Substitutions in a nanobody directed at an Actinoallomurus STAS domain

The surface covered by the nanobody (VHH) lay mainly across two helical stretches of the target, a STAS domain-containing protein from Actinoallomurus, and the loops beside them. It was largely nonpolar, with a few charged side chains. All structures and outcomes described here came from computational prediction, and none was measured in a laboratory.

Target sequence: MEELTLTHRRLPGTTVVAVGGELDAATARGLEAFLSEVLHEGDDLVFDLTALTFMDTSGLGVILAAGERTRRLGGRPCLAGLRGGPARVVALTGIASAVPVYDTVDDALVTATGAAAGAMAY

Starting nanobody: QVQLQESGGGLVQAGGSLRLSCAASGSSIRNYVLGWYRQAPGKQRELVAVILDKYTIYADSVKGRFTISRDNAKNTVYLQMDSLRPEDTAVYYCNALDLSGDIEEYWGQGTQVTVSS

Predicted structure:
Amino acid sequence: MEELTLTHRRLPGTTVVAVGGELDAATARGLEAFLSEVLHEGDDLVFDLTALTFMDTSGLGVILAAGERTRRLGGRPCLAGLRGGPARVVALTGIASAVPVYDTVDDALVTATGAAAGAMAY
Amino acid sequence: QVQLQESGGGLVQAGGSLRLSCAASGSSIRNYVLGWYRQAPGKQRELVAVILDKYTIYADSVKGRFTISRDNAKNTVYLQMDSLRPEDTAVYYCNALDLSGDIEEYWGQGTQVTVSS
């Protein structure tokens, strides 16, 4: 059984959710439950996937559902820091056309949020 | 291991409709990410639509006009193409991705869609 590590931090108008380890059928419900606890209506959502090592269709489903919910509630979802197998999954499935993808969390924060320039002044 | 066979292509006038089918054999499509891609002469193959569980993704150029769907009982994926334009002319390919371990891609041989003005 592969572990999933989940953390978050909230910035003005944005929640960053870090997902590490393996995101699959065994772990996807854990992510879903975590998201329901930490997401705020109207916030943008940045998935920090820097530490993600594996992702299958179950994991993709939770990410897409979170993105859909974020948009419905007035925010913008995005993915950041993909590498290895998960990066290839995103490339092959065309998800970038539905959910913006950035090389790094910093890039996502600068580009994706309306407050990104102000945040970088810190 | 899955084999994919497209059908339903043909010649259609602009504004018309076609429905493409992709019949799978050898394995159930239930656990695959399924998609349609197209390649016009002299161009690179491009994504048209992907279906993953209940979620669908479309290229901007076809959004609102094309609909991907699947029927797990018939082991078949479909592309409903409405409001066709001459620029939709291409060979359309069915694709299946197995993501449960190492990534495995499966492709059909393609079906020609020609849209006349």
């Amino acid at each position: 059984m592969e572990e999933l590590t989940l953390t978050h931090r909230r910035l003005p108008g944005t929640t960053v959710v870090a997902v590490g380890g393996e995101l699959d059928a065994a772990t996807a419900r854990g992510l879903e439950a975590f998201l329901s606890e930490v997401l705020h209506e109207g916030d943008d959502l940045v998935f920090d996937l820097t530490a993600l090592t594996f992702m299958d269709t179950s994991g993709l489903g939770v990410i897409l559902a979170a993105g859909e919910r974020t948009r419905r509630l007035g925010g913008r979802p995005c993915l950041a820091g993909l590498r290895g197998g998960p990066a290839r999954v995103v490339a092959l499935t065309g998800i970038a056309s539905a959910v913006p993808v950035y090389d790094t969390v910093d890039d996502a924060l600068v580009t994706a949020t309306g407050a990104a320039a102000g945040a970088m002044a810190y | 291991q899955v084999q994919l066979q497209e059908s339903g292509g043909g010649l259609v006038q602009a504004g018309g409709s076609l429905r493409l089918s992709c019949a799978a054999s050898g394995s159930s499509i239930r656990n695959y990410v399924l998609g349609w891609y197209r390649q016009a002469p002299g161009k690179q193959r491009e994504l048209v639509a992907v279906i993953l569980d209940k979620y669908t993704i479309y290229a901007d150029s076809v959004k609102g006009r094309f609909t991907i769907s699947r029927d797990n009982a018939k082991n078949t994926v479909y592309l409903q193409m409405d409001s066709l334009r001459p620029e939709d002319t291409a060979v359309y390919y069915c694709n299946a991705l197995d993501l449960s371990g190492d990534i495995e891609e499966y492709w059909g041989q393609g079906t020609q869609v020609t849209v006349s003005s």

Residues were numbered sequentially along each chain, without an antibody numbering scheme. At the start, the binder's CDR2 covered target T57, L60, L64, A65, I95 and A98, while CDR3 covered target D56, R88, V89 and L92. In the binder's framework, Y37 formed a hydrogen bond to the backbone of target L92. Each variant was made from the running best and compared with it, and all substituted positions belong to the binder.

1. The substitutions were I to D at position 57 in CDR2 and G to S at position 101 in CDR3. I57 had rested against target I95 and A98, while G101 only grazed target F54. The result was a large predicted loss. D57 scarcely reached A98, S101 made no lasting contact, and binder E105 lost its salt bridge to target R88. A carboxylate probably suited this nonpolar patch poorly.

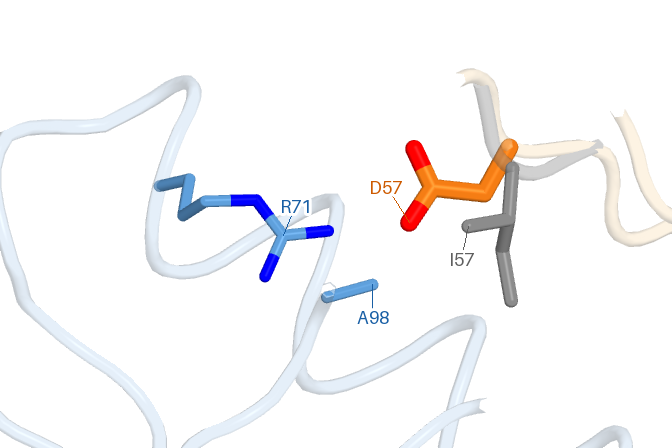
I to D at position 57 near target R71 and A98, with the old binder laid onto the new pose, the old side chain gray, the new one orange and target residues blue. These views use one predicted model apiece and draw its polar contacts as dashes; the text counts only contacts that most of the models share.

2. Two CDR2 residues changed, V to T at position 50 and K to R at position 54. V50 had brushed target T93, and K54 had no consistent partner. The variant gave a predicted gain and became the running best. T50 lay against T93 and hydrogen-bonded to its backbone, while R54 formed a salt bridge with target E68. Threonine adds a hydroxyl to a valine-like shape and arginine extends the reach of the charge, so either could have helped.

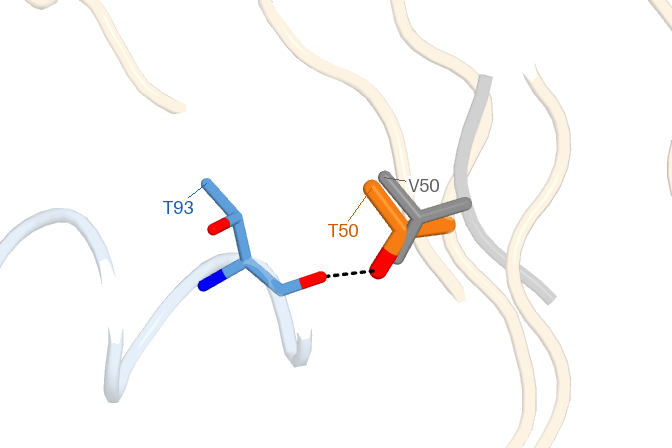
V to T at position 50, beside target T93.

3. Y to I at position 55 was paired with S to G at position 100. Y55, in CDR2, had contacted target L64 and hydrogen-bonded to the backbone of target A65, whereas S100, in CDR3, skimmed target F54. A large predicted loss followed. I55 touched L64 and A65 and G100 remained marginal, but the bridge from binder R54 to target E68 disappeared. Nonpolar character alone seemed insufficient at position 55.

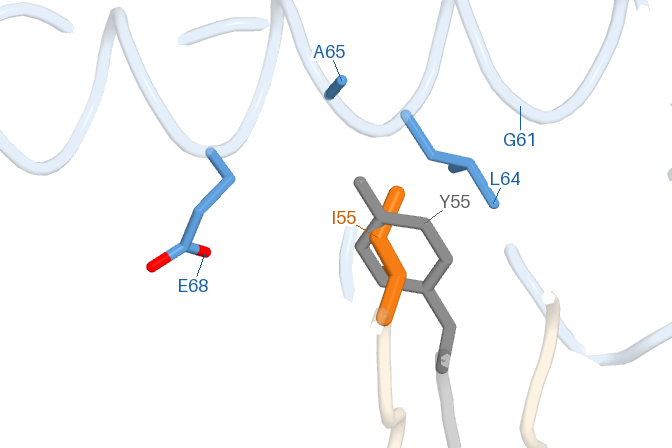
Y to I at position 55, with target G61, L64, A65 and E68.

4. This variant carried V to I at position 33 in CDR1 and I to P at position 57. V33 had lightly touched target T57 and T93, and I57 now lay against target G94 and I95. The predicted loss was large. I33 made fuller contact with both threonines, but P57 retained only G94. Proline's shorter reach and constrained backbone may have outweighed any benefit at position 33.

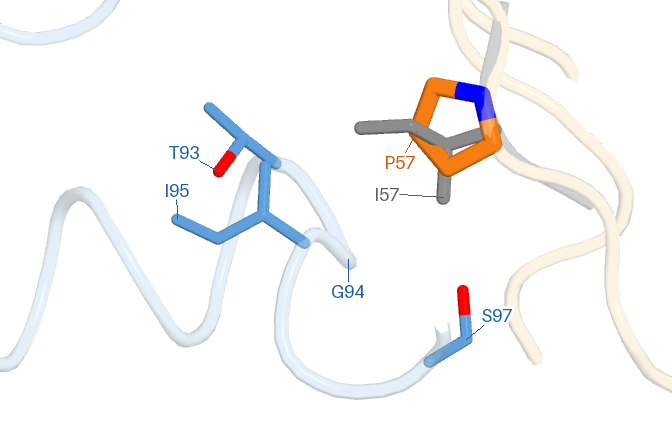
I to P at position 57, with target T93, G94, I95 and S97.

5. I to L at position 57, beside target G94 and I95, was combined with I to V at position 103, where the CDR3 isoleucine had spanned target R88, V89 and L92. The pair brought a predicted loss. L57 contacted I95 and target A98. V103 stayed against R88 and made a backbone hydrogen bond to it, but no longer reached V89 or L92, which suggested that valine was too short.

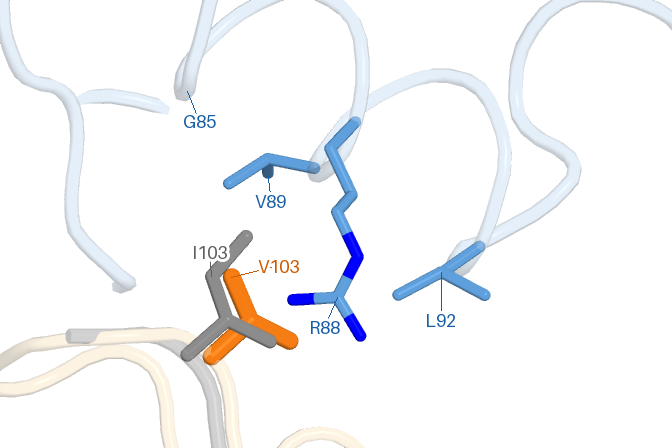
I to V at position 103, with target G85, R88, V89 and L92.

6. The substitutions were V to N at position 33, which had grazed target T57 and T93, and E to M at position 105 in CDR3, which had paired with target R88 and touched target L92. The outcome was a predicted loss. N33 hydrogen-bonded to target T57, and M105 kept the L92 contact without the salt bridge. Removing the charge opposite R88 was a plausible cause.

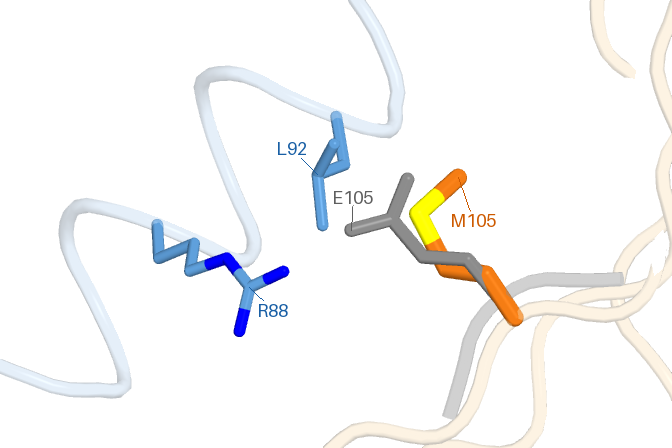
E to M at position 105, near target R88 and L92.

7. T to S at position 50 accompanied Y to D at position 55. The old residues had engaged target T93 and target L64 and A65, respectively. This too was a predicted loss. S50 preserved the hydrogen bond but, lacking a methyl group, not the packing. D55 touched only L64, and binder R54 parted from target E68, perhaps because the ring was gone or a second acid lay nearby.

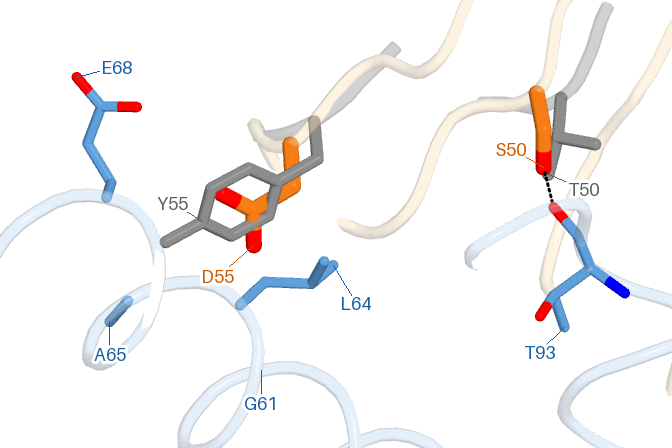
Y to D at position 55 and T to S at position 50, with target G61, L64, A65, E68 and T93.

8. Y to T at position 55, over target L64 and A65, was tested with G to F at position 101, at the edge of target F54. The variant showed a large predicted loss. T55 kept only L64, the salt bridge to target E68 broke, and F101 gained no real purchase on F54. A small side chain apparently could not replace the ring at position 55.

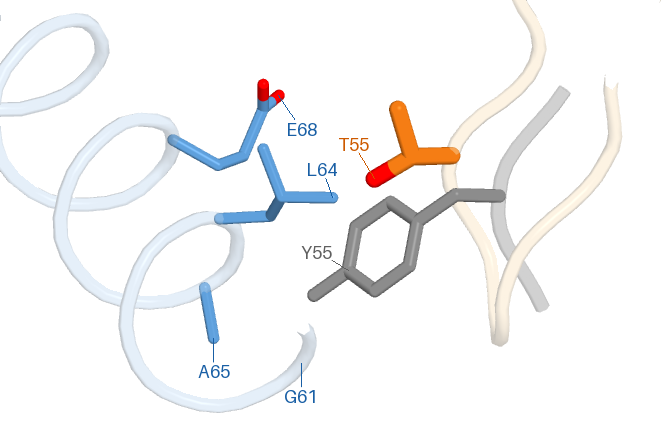
Y to T at position 55, with target G61, L64, A65 and E68.

9. The same sites received Y to N at position 55 and G to M at position 101, replacing the residues next to target L64, A65 and F54. A predicted loss resulted. N55 contacted only L64, and M101 stayed peripheral. Binder L47 and I57 picked up target G94 and A98, but the E68 bridge was again absent, suggesting that the ring had helped position binder R54.

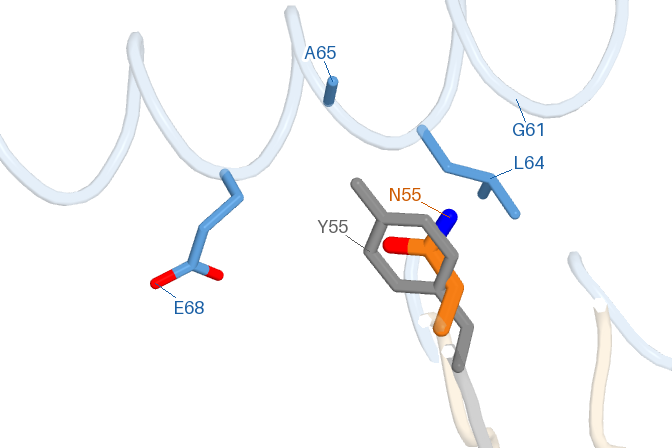
Y to N at position 55, with target G61, L64, A65 and E68.

10. T to A at position 50 and Y to S at position 55 replaced the side chains bonded to the backbones of target T93 and A65. They produced a large predicted loss. A50 had no stable contact, and S55 hydrogen-bonded to the backbone of target G61. Although new contacts appeared elsewhere, the salt bridges to target E68 and R88 vanished. Shrinking both residues probably let the binder shift.

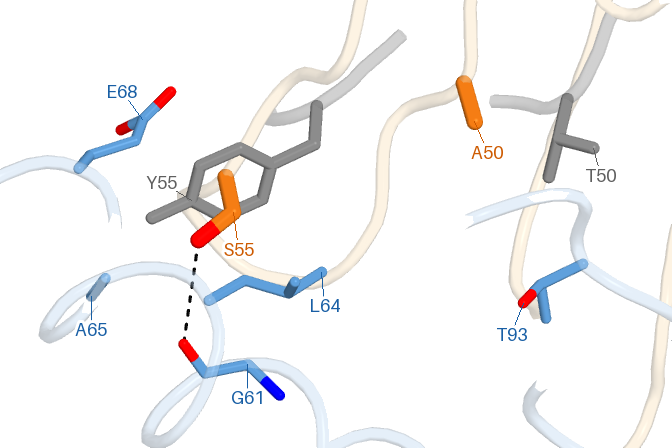
Y to S at position 55 and T to A at position 50, with target G61, L64, A65, E68 and T93.

11. L to I at position 52 in CDR2, which had touched target T57 and L60, was combined with Y to F at position 55, over target L64 and A65. A predicted gain made this the running best. I52 reached target L60, L64, T93 and I95, and F55 lay along L64, A65 and E68. The tyrosine hydroxyl appeared dispensable, and isoleucine may have fitted better between the helices, although their contributions were not separated.

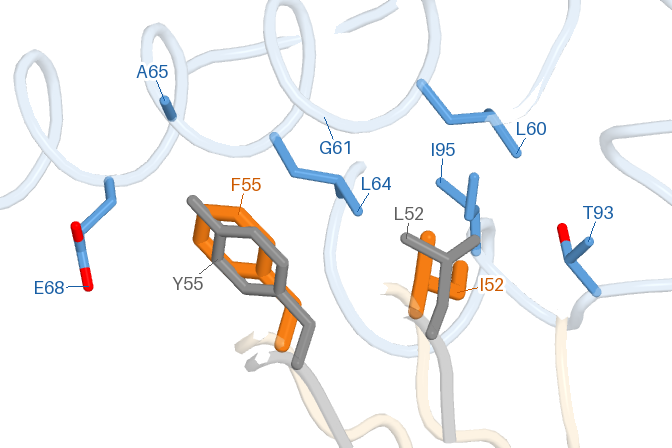
L to I at position 52 and Y to F at position 55, with target L60, G61, L64, A65, E68, T93 and I95.

12. The variant introduced D to L at position 53, a CDR2 site without regular contact, and I to L at position 57, beside target G94 and I95. It yielded a predicted gain, and both were carried forward. L53 settled against target T57, and L57 kept I95. Binder N31 gained a backbone hydrogen bond to target T57 and binder V33 moved against target T93, while T50 and I52 gave up some packing. Replacing an idle charge with a nonpolar contact was the likelier benefit, since L57 had also appeared in variant 5.

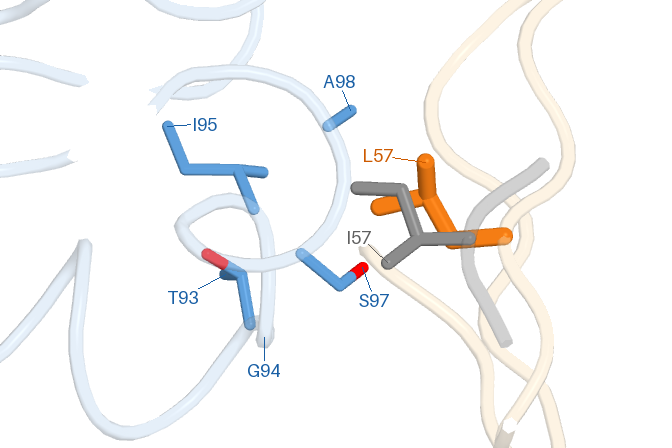
I to L at position 57, with target T93, G94, I95, S97 and A98.

13. V to Q at position 33 and I to D at position 103 replaced residues lying against target T93 and target R88, V89 and L92, respectively. The predicted loss was large. The binder could not be placed reliably, so no new contacts could be assigned. Polar groups at two nonpolar contact sites may have been responsible.

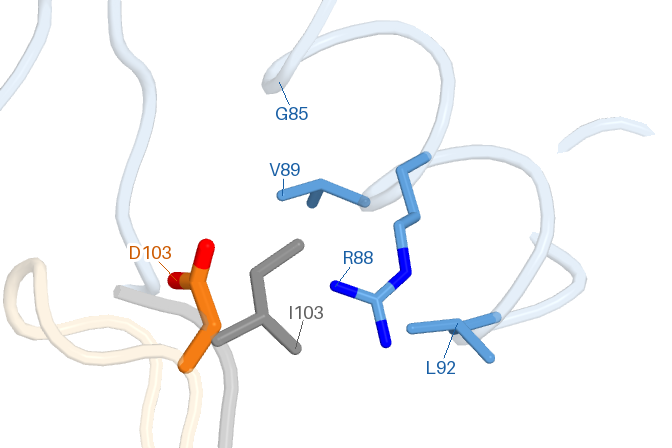
I to D at position 103 near target G85, R88, V89 and L92, with the variant laid onto the earlier design's pose.

14. L to I at position 53, against target T57, came with S to V at position 100, which had skimmed target F54 and D56. Together they gave a predicted loss. I53 still touched T57, and V100 only brushed D56. These small differences did not explain the outcome.

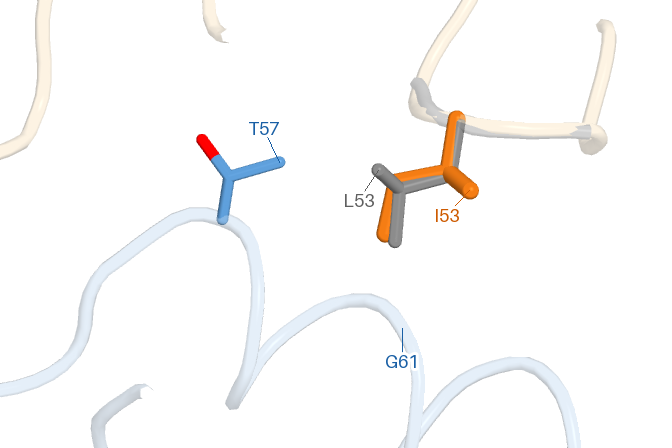
L to I at position 53, near target T57 and G61.

15. The substitutions were L to E at position 57, which had contacted target I95, and I to E at position 103, which had covered target R88, V89 and L92. A large predicted loss ensued. E57 hydrogen-bonded to target S97 and touched target A98, and E103 formed a salt bridge with R88. These interactions apparently did not repay the nonpolar contacts surrendered with I95, V89 and L92.

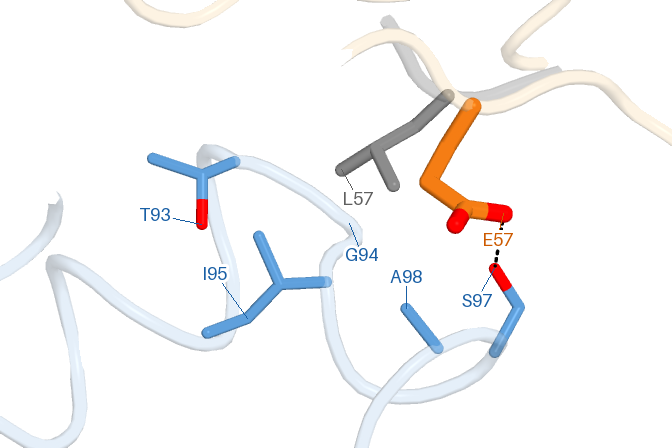
L to E at position 57, with target T93, G94, I95, S97 and A98.

16. Within CDR3, L to V at position 97 was paired with I to L at position 103. Both old residues had touched target L92, and I103 also target R88 and V89. The variant registered a predicted loss. L103 retained the same partners, whereas V97 hardly reached L92, making the shorter side chain at position 97 the likelier cause.

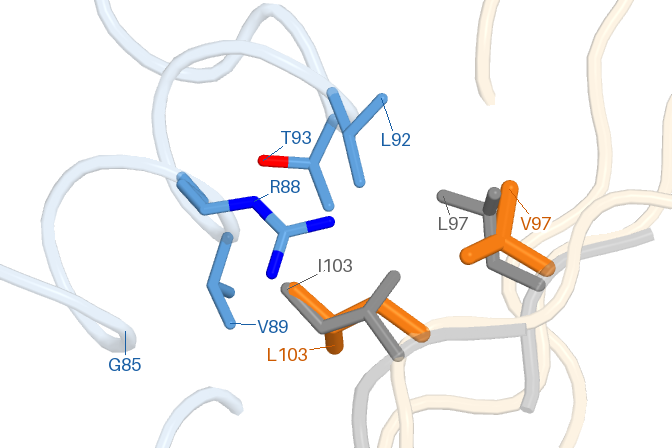
I to L at position 103 and L to V at position 97, with target G85, R88, V89, L92 and T93.

17. F to Y at position 55, over target G61, L64 and A65, was combined with I to A at position 103, over target R88, V89 and L92. The result was a predicted loss. Y55 exchanged the G61 contact for a hydrogen bond to target E68, A103 kept only a backbone hydrogen bond to R88, and binder N31 lost its bond to target T57. The missing bulk at position 103 probably mattered.

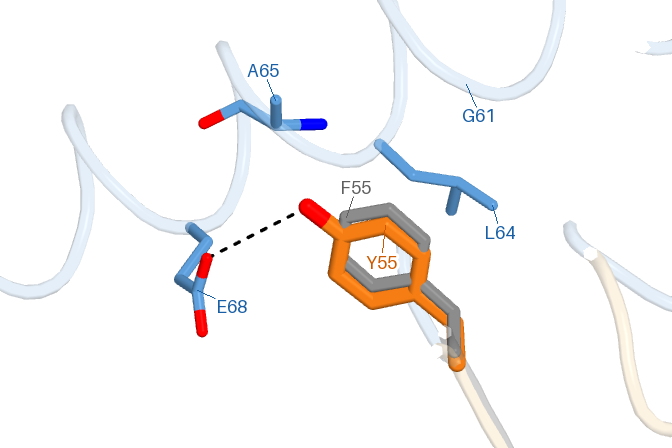
F to Y at position 55, with target G61, L64, A65 and E68.

Variant 12 was the best design overall, with a large predicted gain over the start and a confidently modelled interface. All its substitutions lay in CDR2: T50, I52, L53, R54, F55 and L57.

Final nanobody: QVQLQESGGGLVQAGGSLRLSCAASGSSIRNYVLGWYRQAPGKQRELVATIILRFTLYADSVKGRFTISRDNAKNTVYLQMDSLRPEDTAVYYCNALDLSGDIEEYWGQGTQVTVSS

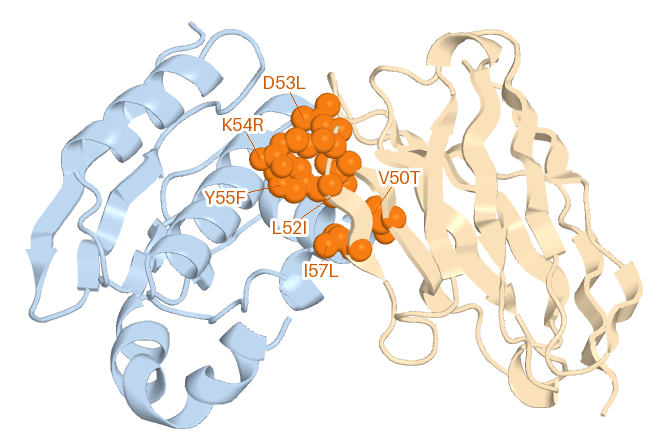
The whole final complex, with the target pale blue, the binder pale orange and side chains that differ from the start as orange spheres.

Because substitutions came in pairs, the preferences at single positions remained inferences. The predictions favored an aromatic ring at binder position 55 over target L64 and A65, and sizeable aliphatic residues at 52, 53 and 57 against target L60 and L64, T57 and I95, respectively. Binder V33, L97, L99 and I103 extended this nonpolar cover across target V89, L92 and T93. The favored polar anchors were binder T50 and Y37, bonded to the backbones of target T93 and L92, and binder R54 and E105, paired with target E68 and R88. The predictions argued against non-aromatic residues at 55, acids or proline at 57, shorter or acidic residues at 103, and shortening 97 or removing the charge at 105. None of the side chains tried at 100 or 101 found a firm contact.